# Side-chain swaps in a nanobody against a SUKH-3 immunity protein

The target is the SUKH-3 immunity protein of a toxin-antitoxin system.

Target sequence: MNSELPAGWTIERVRALSGDPSAAQLSFSSDRLVVVEVAGQGDYEPLRPDVILAFHELCLVRDDGEWFMGQLDDDGSVICWASYGSDLAEAIRSL

Starting nanobody, numbered sequentially along the chain: QVQLVESGGGLVQAGGSLRLSCAASGRTSSISAMAWFRRAPGKEREFVAAIRWSSGTTYYTDSVKGRFTISRDHAKNTVSLQMNSLRPEDTAVYYCAAFIASGSPYDPYSSWGQGTRVTVSA

Predicted structure:
Amino acid sequence: MNSELPAGWTIERVRALSGDPSAAQLSFSSDRLVVVEVAGQGDYEPLRPDVILAFHELCLVRDDGEWFMGQLDDDGSVICWASYGSDLAEAIRSL
Amino acid sequence: QVQLVESGGGLVQAGGSLRLSCAASGRTSSISAMAWFRRAPGKEREFVAAIRWSSGTTYYTDSVKGRFTISRDHAKNTVSLQMNSLRPEDTAVYYCAAFIASGSPYDPYSSWGQGTRVTVSA
Repeated sequence: MNSELPAGWTIERVRALSGDPSAAQLSFSSDRLVVVEVAGQGDYEPLRPDVILAFHELCLVRDDGEWFMGQLDDDGSVICWASYGSDLAEAIRSL
Repeated sequence: QVQLVESGGGLVQAGGSLRLSCAASGRTSSISAMAWFRRAPGKEREFVAAIRWSSGTTYYTDSVKGRFTISRDHAKNTVSLQMNSLRPEDTAVYYCAAFIASGSPYDPYSSWGQGTRVTVSA
């Protein structure tokens, strides 16, 4: 079990539920710009994620207990546009 | 492989303005975005502003919106931060960062300057 995933989750379970055997946990660091679009304003806010899961060019990002969906760019930046509360299984089903 | 040099910090009275500059050198063709972060005394480093190098799309933390403007100069490989209506809470060391497309987005690469000090007196 990966120590950074929620209790009861492993990368194998993530791969199985998503149907994506290439799903991977990415490192989070200051080397990565992670932001979320603020609806209705055309602005972005920074996130400070503790978990990042990649599904090809899509990401699920956990920040302060909330999961966001976003796009993984060529420089490793993640631009998020949606959130799914604290339930990782629901976030994965929305991919 | 990318070196960053900041300038423009200093002491300014509240309500005043400063313009920070950050020049990138080295392998600059891979820069995809540049940003400013700051660290206030006793606080963690926080994001201030960023700009996408090619598109010019900008991002700002909420506390600086309307007061700070990030801009880029492709010819000089320079990013600037125009800071207007400065307040004592803007006092911090400001760091320039460059985000680099490294061939694998799974292993991102960034470069950081040494920082420039900004002090805003009441």

All structures and binding outcomes here are computed predictions, not experimental measurements.

## 1. Y59→K + I100→H + S104→K

Together, these swaps are predicted to impair binding severely, so the starting nanobody remains the working design. In CDR2, Y59 rests against target L33, V35 and Y44, while in CDR3, I100 grazes target D75 and S104 has no steady partner. The variant cannot be placed reliably. Lysine may suit the hydrophobic patch poorly, but no swap is tested alone.

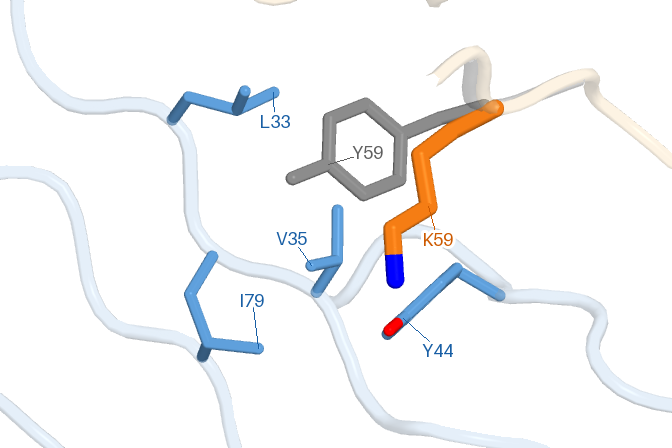
Y59→K overlaid on the earlier pose, with the old side chain gray, the new one orange, and target L33, V35, Y44 and I79 blue. Each close-up shows one of several predicted models, with close polar atoms joined by dashes; some don't hold up in repeat predictions, and the text doesn't count them.

## 2. R52→K + F99→K + Y106→T

This combination is expected to hurt badly and is dropped. It disturbs R52's salt bridges to target D73 and D75, F99's packing against target D31, R32 and L33, and Y106's seat on target L26, A54 and L72. No dependable pose emerges, and the damage cannot be apportioned.

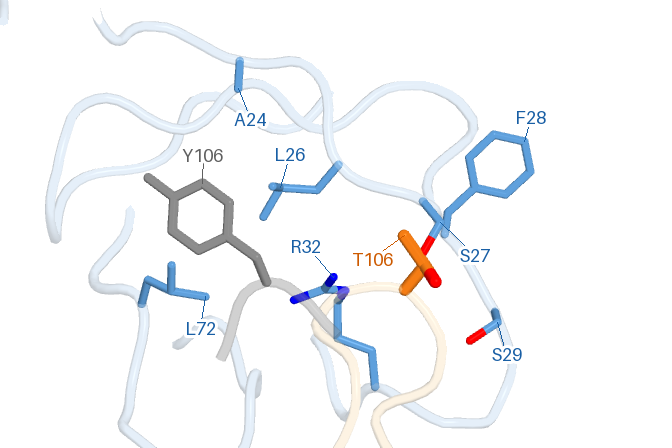
Y106→T overlaid on the earlier pose, near target A24, L26, R32 and L72.

## 3. Y106→R

Y106→R leaves predicted binding about the same, so tyrosine stays. Arginine gives up target A54 and L72 but keeps the L26 contact and the backbone hydrogen bond to R32. It also bonds to the backbone of target S22, and binder K65 gains a salt bridge to target E45. These gains may offset the lost packing.

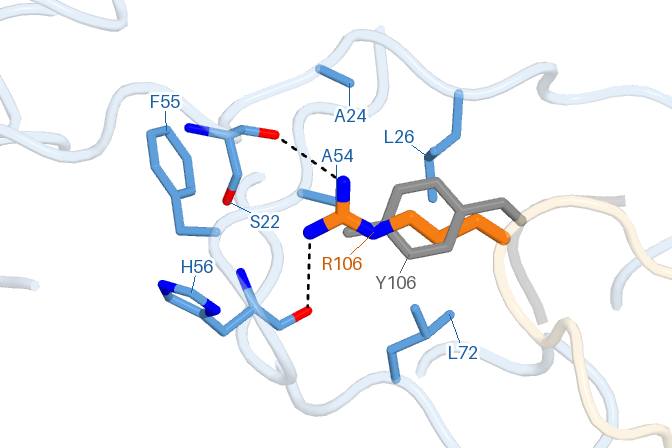
Y106→R among target S22, L26, A54 and L72.

## 4. P105→R

Binding is predicted to diminish with P105→R, which is set aside. The proline lies against target L72 and D74 and makes a backbone hydrogen bond to R32. The variant's placement is uncertain, but a long, flexible arginine plausibly sacrifices both a compact fit and some CDR3 stiffness.

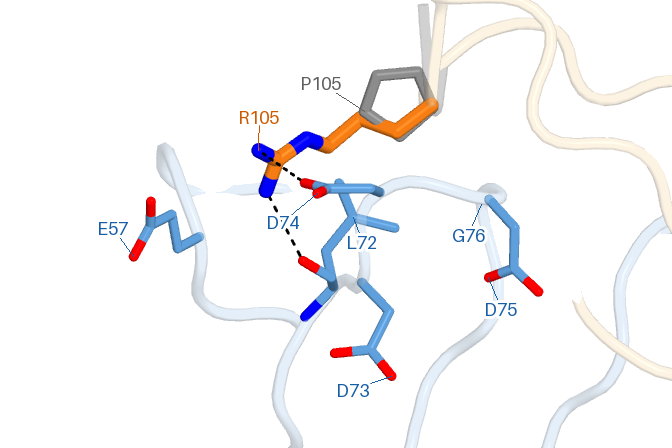
P105→R beside target L72, D73, D74 and D75.

## 5. F99→Y + P105→G + Y106→D

These three swaps are predicted to impair binding greatly, and the working design stands. All three original residues touch target R32, and P105 and Y106 also share target L72. Glycine could loosen the loop, and aspartate could fit its nonpolar neighbours poorly. With no trustworthy pose, their effects cannot be separated from that of F99→Y.

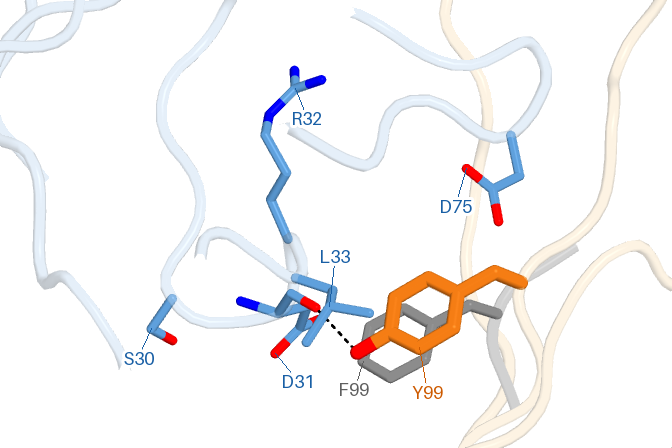
F99→Y with target D31, R32, L33 and D75.

## 6. S110→Y

S110→Y is predicted to boost binding substantially and enters the working design. This CDR3 position loses its hydrogen bond to target D31 but still leans against that residue. In the binder's framework, F37 now meets target D31 and R45 forms a salt bridge with it. Binder F99 trades target D31 and R32 for D75. The benefit probably comes from this wider reseating around the target loop.

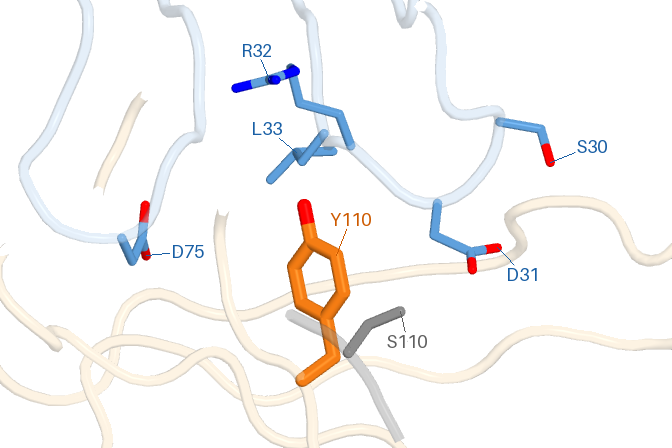
S110→Y with target S30, D31, R32, L33 and D75.

## 7. F99→N

F99→N is expected to hurt considerably, so phenylalanine is retained. Its ring now spans target L33 and D75. The variant has no reliable placement, but a small, polar asparagine probably cannot cover the same surface, particularly the leucine.

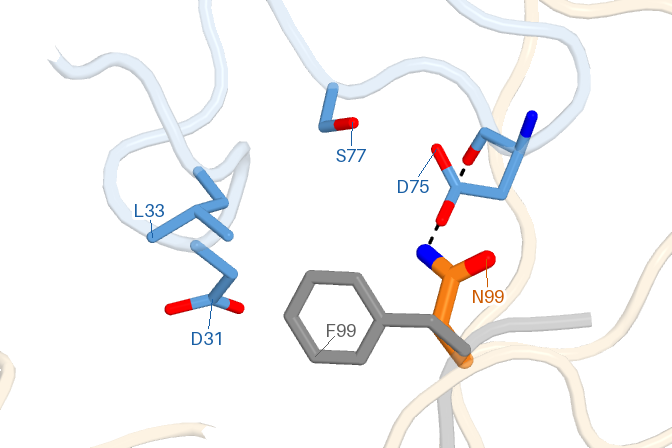
F99→N near target D31, L33, D75 and S77.

## 8. G103→R

The CDR3 swap G103→R is predicted to impair binding and is not kept. Glycine only brushes target D74, and arginine finds no lasting partner, although binder S102 gains a backbone hydrogen bond with that aspartate. The contacts do not explain the loss. The loop may need glycine's conformational freedom.

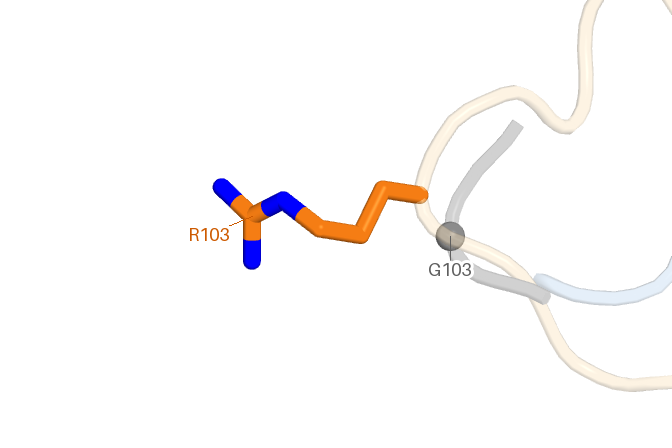
G103→R, with no target residue near enough to draw.

## 9. Y106→E

Predicted binding diminishes sharply with Y106→E, and the swap is discarded. Tyrosine covers target L26, A54 and L72, whereas the variant finds no convincing pose. Since arginine is tolerated here, losing the ring seems an insufficient explanation. More likely, a shorter, negative side chain is unwelcome on a nonpolar patch of an acidic protein.

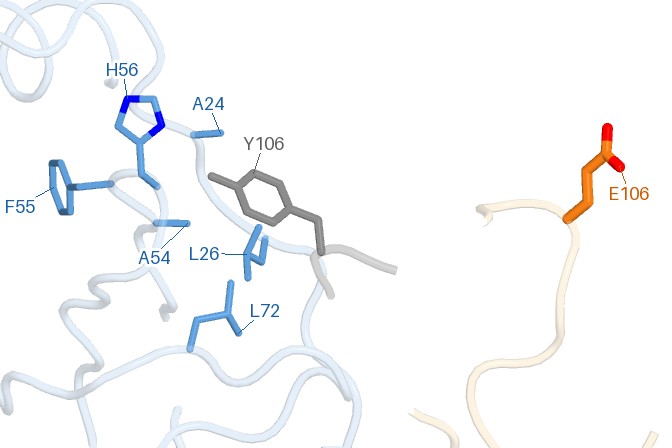
Y106→E overlaid on the earlier pose, among target L26, A54, H56 and L72.

## 10. A33→K

A33→K is expected to help and is carried forward. In CDR1, alanine scarcely reaches target D75. Lysine forms salt bridges with target D73 and D75, hydrogen-bonds to S77 and lies along L33, using both its charged tip and its aliphatic stem. Binder R52 loses its bridge to target D75, and binder F47 leaves target P46, apparently an affordable price. Binder Y59 also picks up target I79.

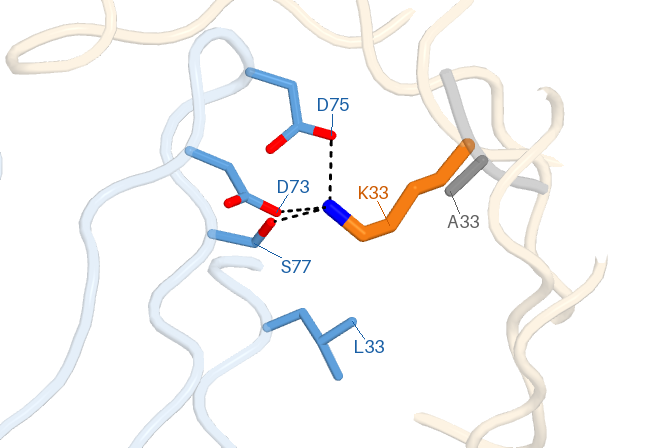
Binder A33→K with target L33, D73, D75 and S77.

## 11. Y59→W

Y59→W makes no appreciable difference to predicted binding, so the working design keeps tyrosine. Both rings cover target L33, V35, Y44 and I79, suggesting that either aromatic serves this patch. Elsewhere, binder Y106 gains a hydrogen bond to the target H56 backbone, while binder T57 loses touch with target Y44.

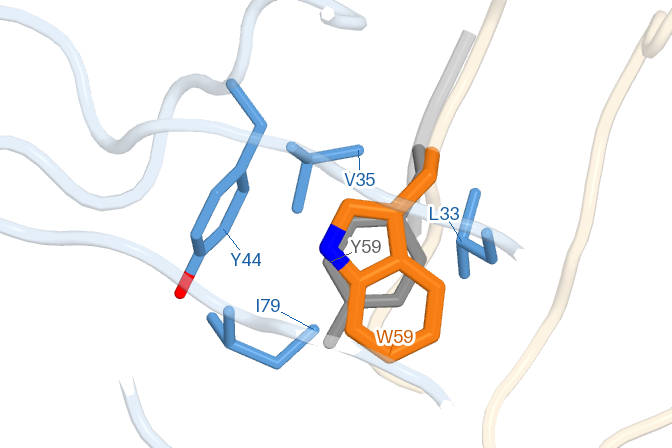
Y59→W against target L33, V35, Y44 and I79.

## 12. A101→K

With A101→K, binding is expected to stay much the same, and alanine remains. This CDR3 residue sits at the fringe of target D74 and D75. Lysine makes closer contact with D74 but forms no salt bridge, so merely bringing a positive charge near the acidic loop appears insufficient.

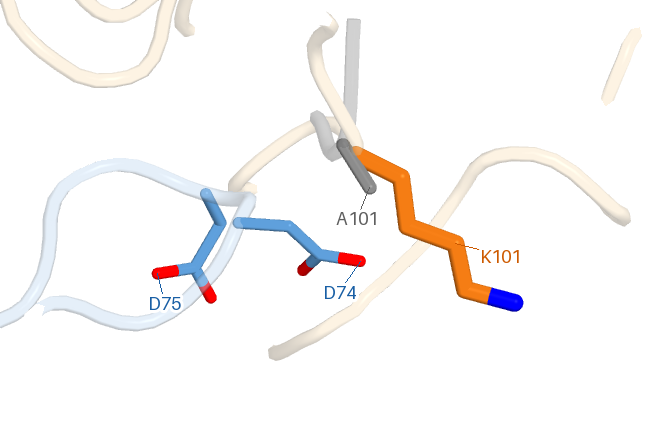
A101→K beside target D74 and D75.

## 13. F99→Y + I100→L + D107→E

This trio is predicted to improve binding, and all three swaps join the working design. Y99 preserves the ring's contacts with target L33 and D75 and adds a hydrogen bond to the target D31 backbone. L100, like isoleucine, only skims target D74 and D75, and position 107 has no steady contact before or after. The new bond is a plausible cause, though it is not isolated. The gain comes despite binder D62 approaching the like-charged target E45.

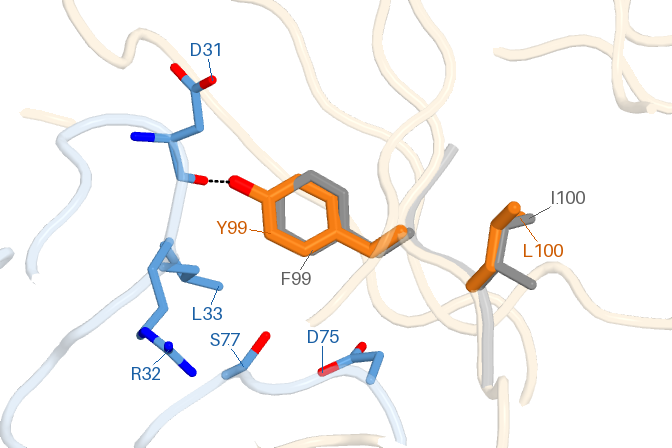
F99→Y + I100→L with target D31, R32, L33, D75 and S77.

## 14. S32→K + Y59→E + G103→D

These swaps are predicted to diminish binding steeply, and none is adopted. Binder S32 hydrogen-bonds to target D75, Y59 covers the hydrophobic patch, and G103 lies just beside target D74. The variant cannot be positioned with confidence. Crowding at 32, buried charge at 59 and repulsion at 103 are all possible causes.

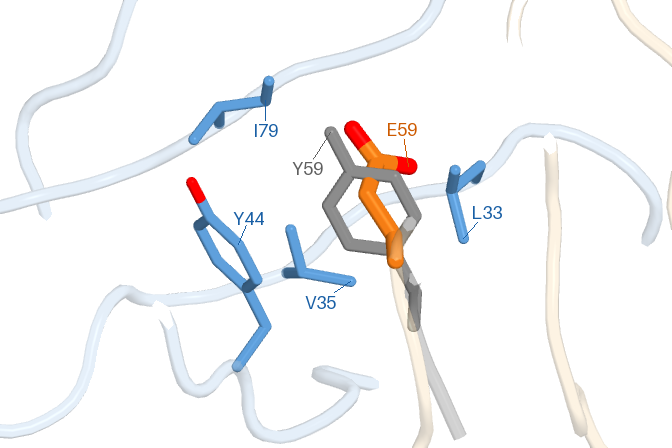
Y59→E with target L33, V35, Y44 and I79.

## 15. R52→L

R52→L is expected to hurt a great deal, so arginine stays. Its salt bridge to target D73 disappears, leucine makes no sustained contact, and binder Y59 slips off target I79. Even with binder K33 engaging the same aspartate, this CDR2 arginine appears to matter.

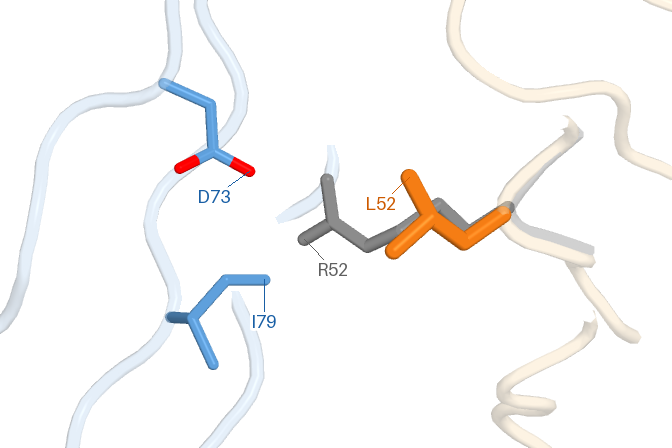
R52→L near target D73 and I79.

## 16. Y110→E

Y110→E is predicted to impair binding, leaving the working design unchanged. Where the ring rests against target D31, glutamate sets one carboxylate beside another, which probably creates repulsion. Binder Y59 also loses its contact with target L33.

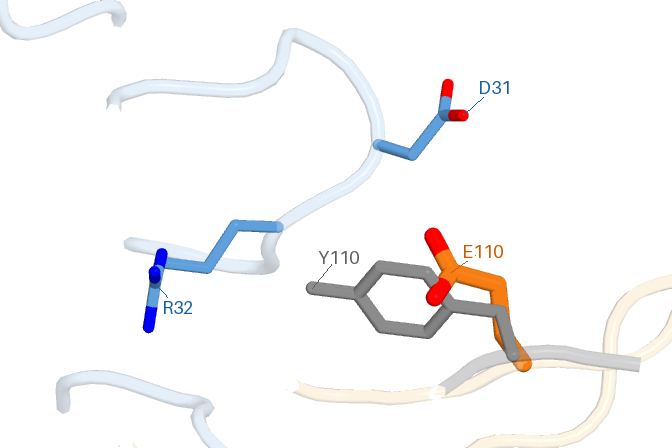
Y110→E beside target D31 and R32.

## 17. K33→Y

K33→Y is expected to hurt severely and is rejected. Tyrosine cannot reproduce lysine's salt bridges to target D73 and D75, and no credible pose results. Because alanine supports a defined complex at this position, the ring's bulk may add to the cost of losing the charge.

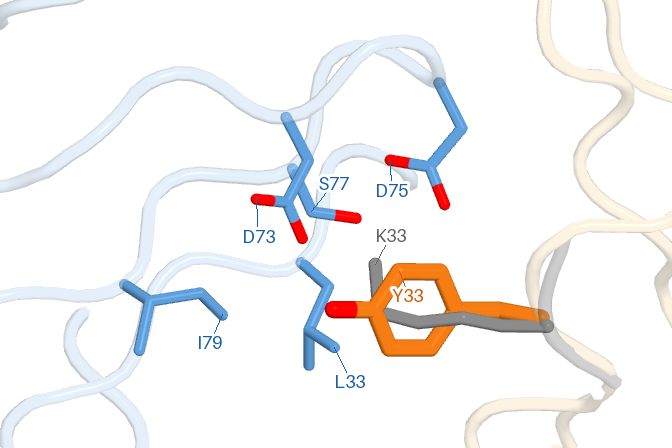
Binder K33→Y overlaid on the earlier pose, with target L33, D73, D75, S77 and I79.

## The final design and what the target wants

The best design carries A33→K + F99→Y + I100→L + D107→E + S110→Y. Its interface is modelled with confidence, and it is predicted to bind far better than the starting nanobody.

Final sequence: QVQLVESGGGLVQAGGSLRLSCAASGRTSSISKMAWFRRAPGKEREFVAAIRWSSGTTYYTDSVKGRFTISRDHAKNTVSLQMNSLRPEDTAVYYCAAYLASGSPYEPYYSWGQGTRVTVSA

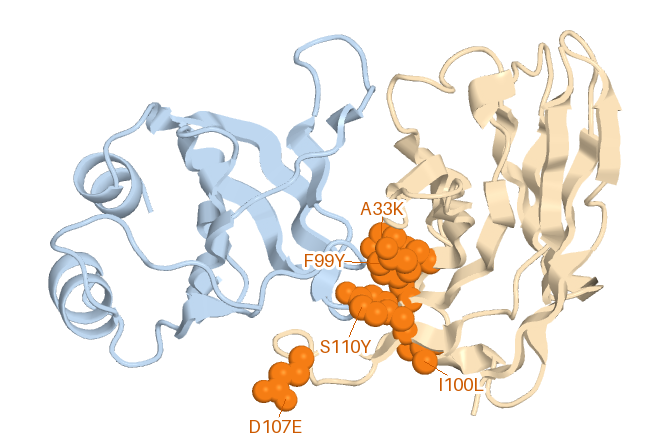
The final complex, with the target pale blue, the binder pale orange and side chains that differ from the start as orange spheres.

At the target's D73 and D75, the predictions favor positive side chains placed to form salt bridges: lysine at binder position 33 and arginine at 52. Positive charge nearby brings no predicted gain at 101 and a loss at 103 or 105, where glycine and proline are preferred.

Around target L33, they favor aromatic cover, with tyrosine or tryptophan at binder 59 and a ring at 99, possibly best as tyrosine. Beside target D31, they favor tyrosine at binder 110, supported by framework F37 and R45. The target's L26, A54 and L72 patch suits tyrosine at binder 106, although arginine is tolerated.

The predictions argue against acidic side chains at binder 106 and 110, a small polar one at 99, a bulky ring at 33, and a nonpolar replacement for R52.